# Side-chain edits in a nanobody against the C-type lectin BML-1

The target is the C-type lectin BML-1 from Bungarus multicinctus.

Target sequence: YTCPIDWLPKNGLCYKVFSKHKTWFDAEKYCRKFKPGCHLASLHSNADAVEFSEYISDYLTGRGHVWIGLRDTKKKYIWEWTDRSRTDFLPWRKNQPDHFNNNEFCVEIVNFTGYLQWNDDNCAALRPFLCQCKY

Starting nanobody, numbered sequentially along the chain: QVQLVESGGGMVQPGGSLRLSCAASGFTFSRSNMSWVRRAPGKGPEWVSSIGDDGLSTLYADSVKGRFTISRDNAKNTLYLQMNSLKPEDTALYYCAKLYFRRGRIKKDWGQGTQVTVSS

Modelled complex:
């Protein structure tokens, strides 16, 4: 399979980081409208975490944490991907997730961790975001 | 040009310890995530651990969690791997690696490696 120019091919999918800043929900909507079979990205292994960190570090213009497709919909520390894939890999940053002020239910890849580790954050925060698409 | 030179390997008994070092040059080490990768005899490369440029954010393969510690000294452009409680299955050629995105794919630079042999 072949991905568009500047998209990262991995796991039979194509991934792109967008420098636009959107809320988590608007980012997921943007990914879905881009093409059928698109979502905010899901990550499932150390290989994903490491490779996406290098892609984001080299390609993303500007600074910022990056939205991915993980959310605690029911506020019970039950993390679910928007693409409905298994939740089998959770490289949380130290002392995360914490649901700070009972207001942090969406997940981002953390800039100052070298984009290696994750945090839960307020879904209304405006962030760049990582889409995945079937091509 | 990226240059990565690994050292500190050797022969050790099971349960023993080794500390690997990697001297880096030819790129801005302090702004790069770094990784250790190993290649056992007759096998392909296996990712071992990665560390963020802040020296605090770390990831480990399940097979080495709790036994290996990755660290870095940005002032000396040096990456380390402290390996404790070594097992025969840890026998491999260990490489320091820098990953990067180019031409639509993830590429890696790595050195010549340093041999770790765990045997009784």

Every structure and outcome described here is a computed prediction, with no experimental measurement behind it.

## Step 1: Phe101Met

Were the binder to take on Phe101Met, the predicted result would be better binding than the starting design's. In CDR3, Phe101 lies against the target's Leu8, Tyr55 and Asp58, and its backbone hydrogen-bonds to Asp58. Methionine keeps the packing with Tyr55 and Asp58 but gives up Leu8 and the hydrogen bond, while the binder's Ile106 picks up target Glu54. A flexible chain in place of a rigid ring may let the loop settle more comfortably along the target's helix. The edit is carried forward.

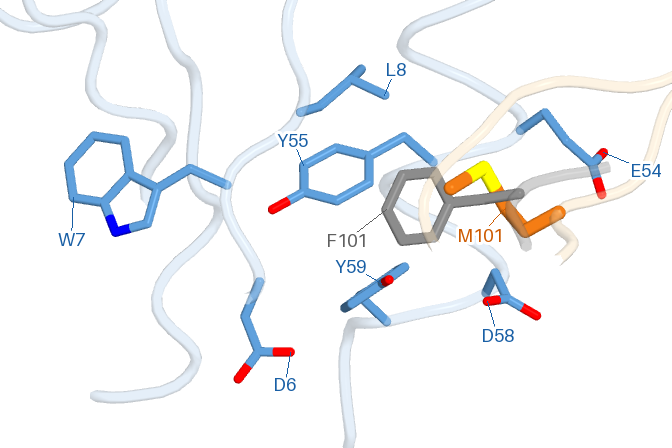
Phe101Met, with the old side chain in gray, the new one in orange, and target residues including Leu8, Tyr55 and Asp58 in blue. Each close-up shows one of several predicted models, with close polar atoms joined by dashes; the text counts only contacts that most of the models share.

## Step 2: Ile106His

With Ile106His, predicted affinity falls far below that of the best design so far. Ile106, also in CDR3, rests against Glu51 and Glu54 of the target's helix, presumably on the hydrocarbon stems of those acids. The histidine variant has no reliable bound structure, so there are no new contacts to inspect. A flat, polar ring may be a poor substitute for a branched aliphatic group here.

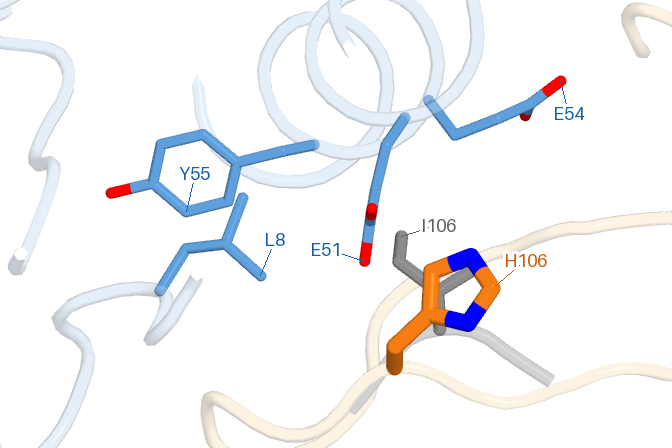
Ile106His beside the target's Leu8, Glu51, Glu54 and Tyr55.

## Step 3: Ile106Leu

Modelled affinity following Ile106Leu turns out much lower than for the best design so far. Leucine matches isoleucine in size and greasiness, yet the defined fit against target Glu51 and Glu54 gives way to an uncertain placement of the binder. Since the branch merely moves one carbon outward, the likely lesson is that shape matters here and hydrophobicity alone is insufficient.

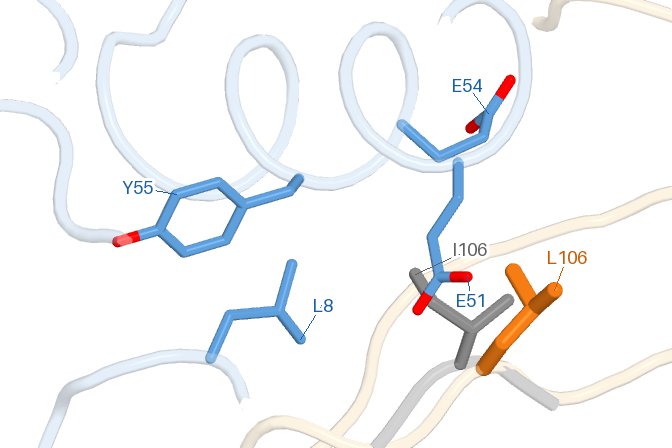
Ile106Leu, shown with target residues Leu8, Glu51, Glu54 and Tyr55.

## Step 4: Tyr100Asn

The Tyr100Asn form is predicted to perform far worse than the best design so far. Tyr100 in CDR3 only grazes the target's Glu54, but with asparagine no convincing complex emerges. So slight a contact does not explain the loss. Perhaps a large side chain here supports the loop, whose neighbouring Leu99 and Met101 both press on the target.

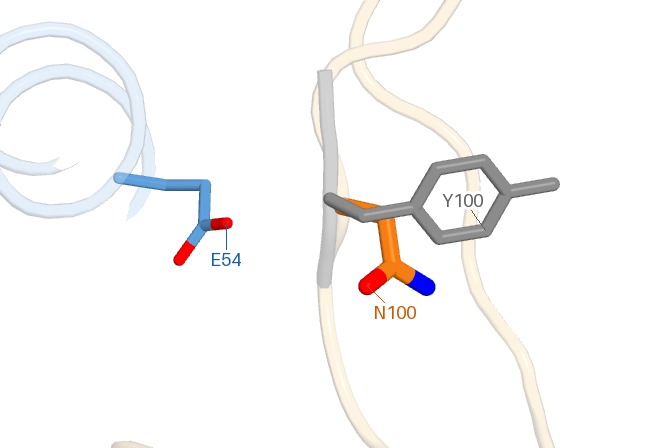
Tyr100Asn next to the target's Glu54.

## Step 5: Ile106Gly

Computed binding for Ile106Gly is much weaker than for the best design so far. Glycine removes the side chain that meets target Glu51 and Glu54, and the binder's position becomes uncertain. Lost packing and a looser backbone could both contribute. Taken with histidine and leucine, this suggests a specific need for isoleucine's shape.

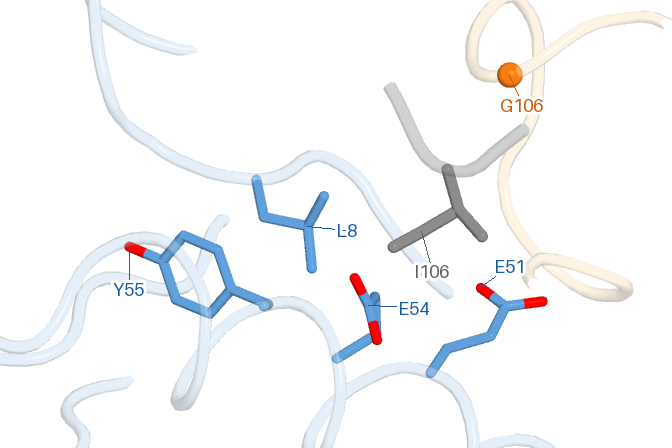
Ile106Gly laid onto the earlier design's pose, with target Leu8, Glu51, Glu54 and Tyr55.

## Step 6: Ser35Asn

Ser35Asn yields a binder expected to grip far less firmly than the best design so far. Ser35 in CDR1 sits just within reach of the target's Val50, and the asparagine variant cannot be placed with confidence. There may be too little room for a larger side chain beside that valine, so serine stays.

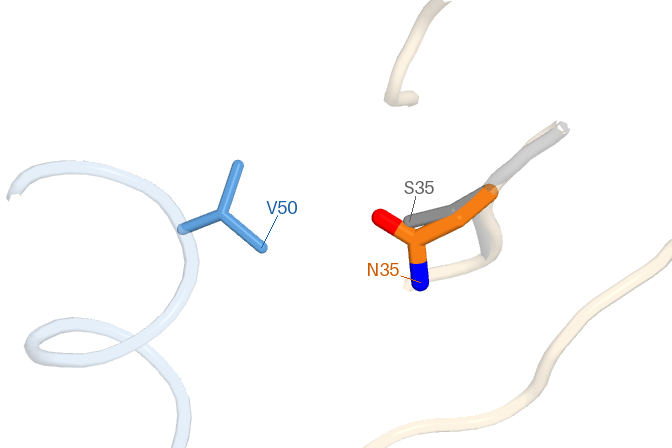
Ser35Asn superimposed on the earlier design's pose, near target Val50.

## Step 7: Leu99Thr

Were the best design so far to take on Leu99Thr, the prediction would be a large loss of binding. Leu99 in CDR3 nestles against the target's helix at Val50, Glu51 and Glu54. Threonine gives no dependable bound arrangement. Being shorter and more polar, it probably cannot cover the patch that leucine spans.

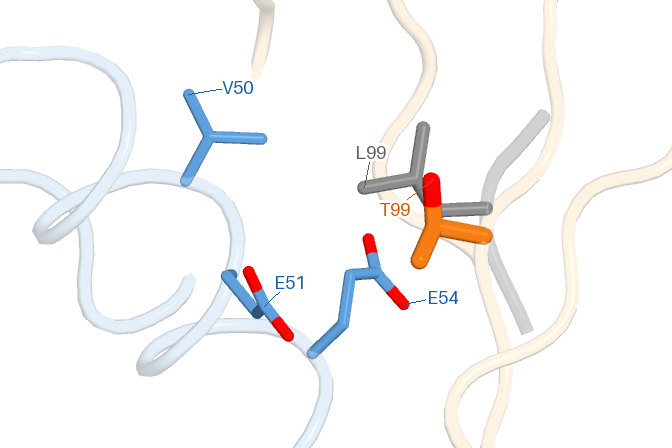
Leu99Thr facing Val50, Glu51 and Glu54 of the target.

## Step 8: Gly52Arg

With Gly52Arg, predicted affinity worsens sharply relative to the best design so far. Gly52 in CDR2 brushes Thr113 and Leu116 in a target loop, whereas the arginine variant finds no trustworthy fit. Glycine may be useful simply because it takes up so little space, allowing a close approach that a long, charged side chain would block.

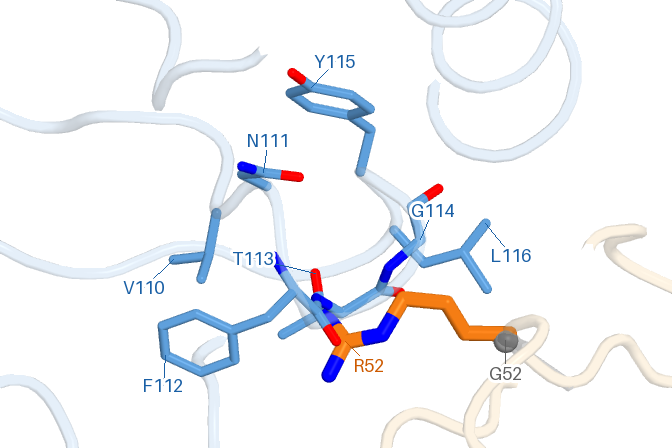
Gly52Arg laid onto the earlier design's pose, beside the target stretch from Val110 to Leu116.

## Step 9: Ser57His

Computed affinity following Ser57His comes out far lower than for the best design so far. Ser57 in CDR2 tucks against the target's Thr113 and Gln117. With histidine, the complex is too uncertain to read contacts from. The simplest inference is that an imidazole ring is too bulky for a position this close to the target loop.

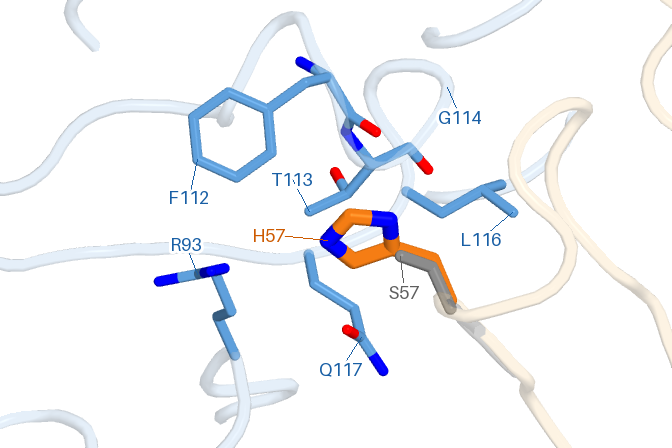
Ser57His overlaid on the earlier design's pose, among target residues including Thr113, Leu116 and Gln117.

## Step 10: Ile51Phe

Against the target, the Ile51Phe form is modelled as performing much worse than the best design so far. Ile51 in CDR2 makes only glancing contact with target Leu116, and phenylalanine leaves the binding mode unresolved. The contacts offer little explanation. This position usually points into a nanobody's core, so a larger ring might distort the base of CDR2.

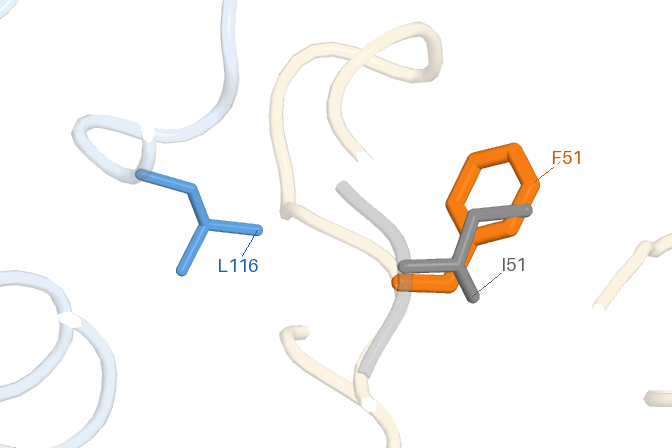
Ile51Phe placed on the earlier design's pose, with the target's Leu116.

## Step 11: Asp54Asn

Computed binding for Asp54Asn is tighter than for the best design so far. Asp54 in CDR2 only skims the target's Phe112 and Thr113, while asparagine forms a hydrogen bond to the Phe112 backbone. Nearby, the binder's Ser57 gains a hydrogen bond to target Gln117. An amide can donate to a backbone carbonyl, which a charged carboxylate cannot, and that plausibly explains the gain from a residue of almost the same size. Asn54 is carried forward alongside Met101.

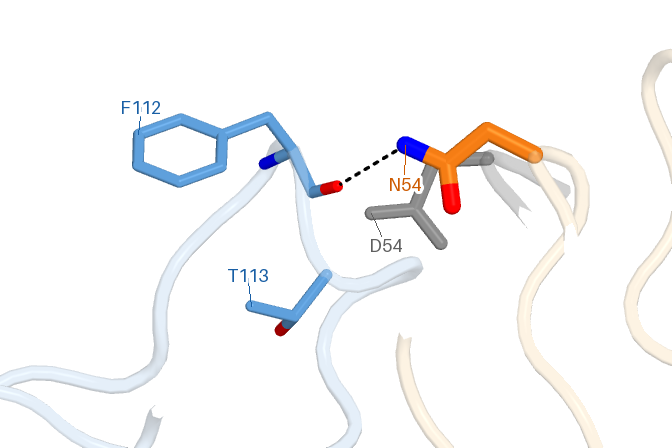
Asp54Asn alongside target Phe112 and Thr113.

## Step 12: Ser57Ala

Ser57Ala yields a binder predicted to hold the target more firmly than the best design so far. Alanine retains the packing against target Thr113 and Gln117 but loses serine's hydrogen bond to Gln117. A hydroxyl must shed water to enter an interface, and this bond may not repay that cost. Together with the histidine result, this points to a snug site suited to a small, nonpolar group. Ala57 joins Asn54 and Met101.

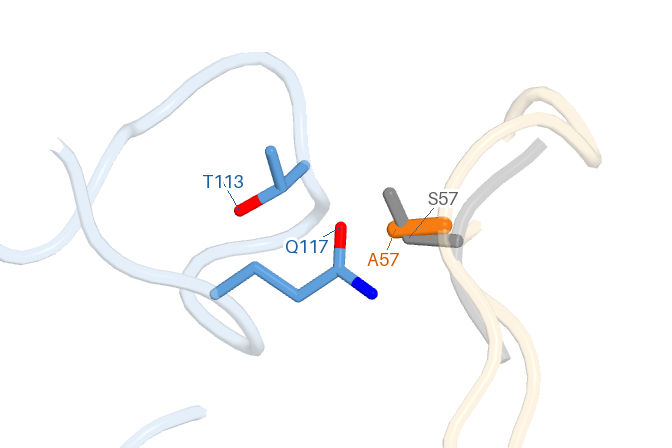
Ser57Ala with Thr113 and Gln117 of the target.

## Step 13: Asp53Thr

Were the best design so far to take on Asp53Thr, binding would be expected to stay about the same. Aspartate and threonine alike make only marginal contact with the target's Gly114, so the charge at this CDR2 position seems to matter little. The edit is not carried forward.

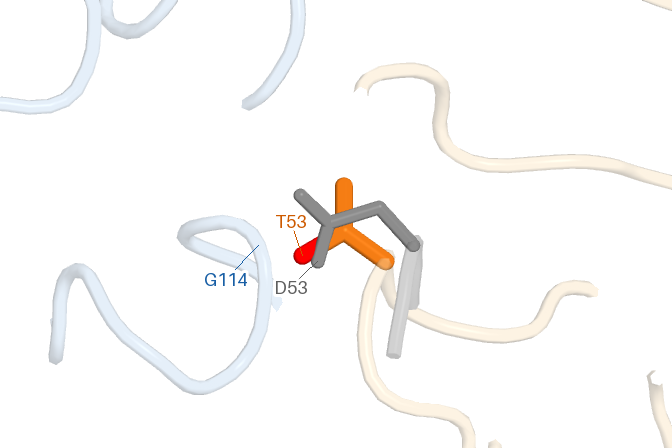
Asp53Thr near the target's Gly114.

## Step 14: Gly52Tyr

With Gly52Tyr, modelled affinity drops far below that of the best design so far. Glycine's light contact with target Thr113 and Leu116 again gives way to a complex that cannot be reliably defined. An aromatic side chain fares as badly as the charged arginine, which makes bulk the likelier common cause.

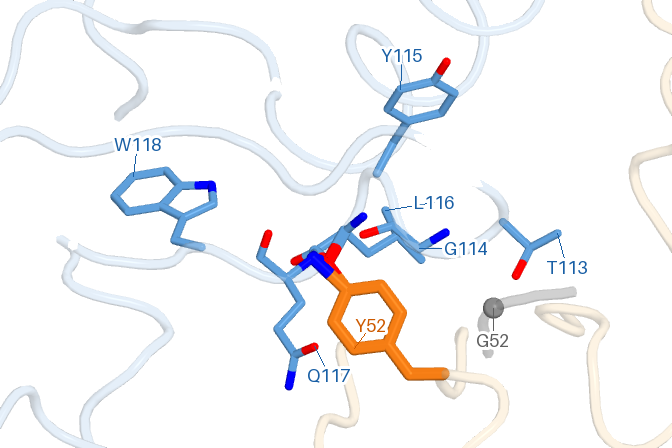
Gly52Tyr beside the target segment from Thr113 to Trp118.

## Step 15: Ser35Tyr

Predicted affinity following Ser35Tyr turns out much lower than for the best design so far. Where serine hardly reaches target Val50, tyrosine packs against it and hydrogen-bonds to target Glu54. But the binder shifts: its Asn33 loses a hydrogen bond to target Ser53, and its Trp47 and Leu99 both lose their packing with Val50. As suspected for asparagine, the site seems short of room, and the ring's own contacts apparently cost its neighbours more than they are worth.

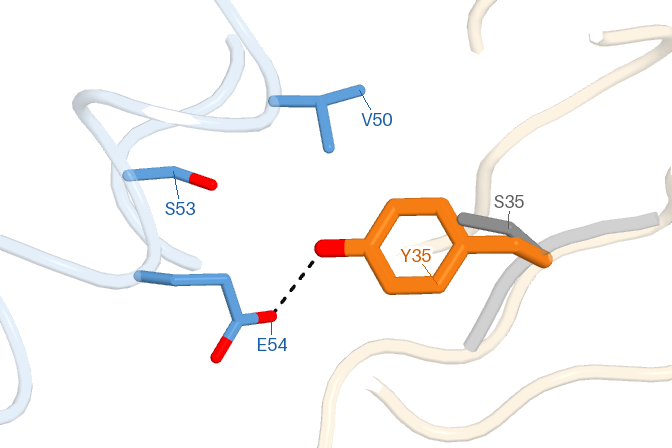
Ser35Tyr with the target's Val50, Ser53 and Glu54.

## Step 16: Tyr100Arg

The Tyr100Arg form is predicted to perform on a par with the best design so far. Arginine, like tyrosine, scarcely meets the target's Glu54. Set against the large loss with asparagine, this suggests that the position needs length or bulk more than an aromatic ring, though the contacts do not show why. Tyr100 is retained.

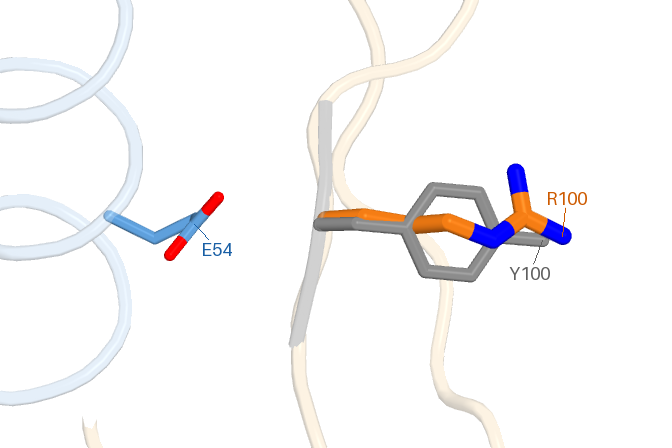
Tyr100Arg beside target Glu54.

## The design with Asp54Asn/Ser57Ala/Phe101Met

The best design of the series carries Asp54Asn/Ser57Ala/Phe101Met. It is predicted to bind far better than the starting design, and its interface is modelled with confidence.

Final sequence: QVQLVESGGGMVQPGGSLRLSCAASGFTFSRSNMSWVRRAPGKGPEWVSSIGDNGLATLYADSVKGRFTISRDNAKNTLYLQMNSLKPEDTALYYCAKLYMRRGRIKKDWGQGTQVTVSS

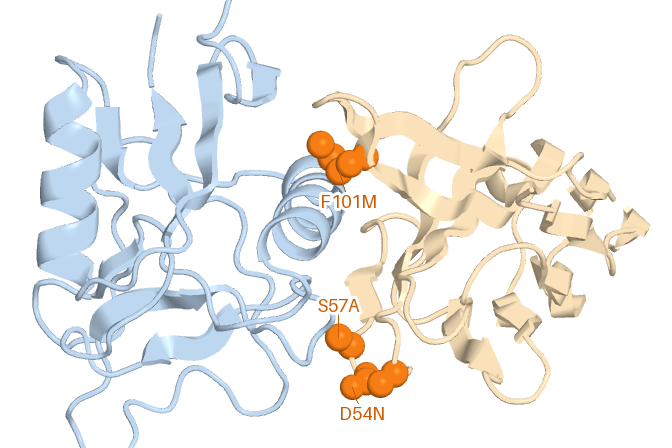
The whole final complex, with the target in pale blue, the binder in pale orange, and the side chains changed by Asp54Asn/Ser57Ala/Phe101Met as orange spheres.

## What this target wants from a binder

Along the target's helix, the predictions favor well-shaped nonpolar side chains, even though much of that surface is acidic. The binder's Leu99 covers target Val50, Glu51 and Glu54, its Met101 meets target Tyr55 and Asp58, and its Ile106 ends up against target Leu8 and Glu51. Methionine is preferred to phenylalanine at 101, leucine to threonine at 99, and isoleucine to every alternative tried at 106. Framework Trp47, never varied, adds packing with target Asn46 and Val50.

At the target loop from Phe112 to Gln117, the predictions favor a close approach and hydrogen bonds involving backbone. That means an amide at binder position 54 for the backbone of target Phe112, and a small nonpolar residue at 57 against target Thr113 and Gln117. The binder's Asn33 links helix and loop by bonding to target Ser53 and the Gly114 backbone, its Thr58 backbone bonds to target Gln117, and its Leu59 rests on target Leu116, although no edit tests those positions.

The changes to avoid, as modelled, are added bulk at binder positions 35, 51, 52 and 57, and shortening Tyr100 to asparagine. Position 53 tolerates threonine and position 100 arginine, without gain. Overall, the predictions favor preserving the close fit against both helix and loop over adding contacts that disturb it.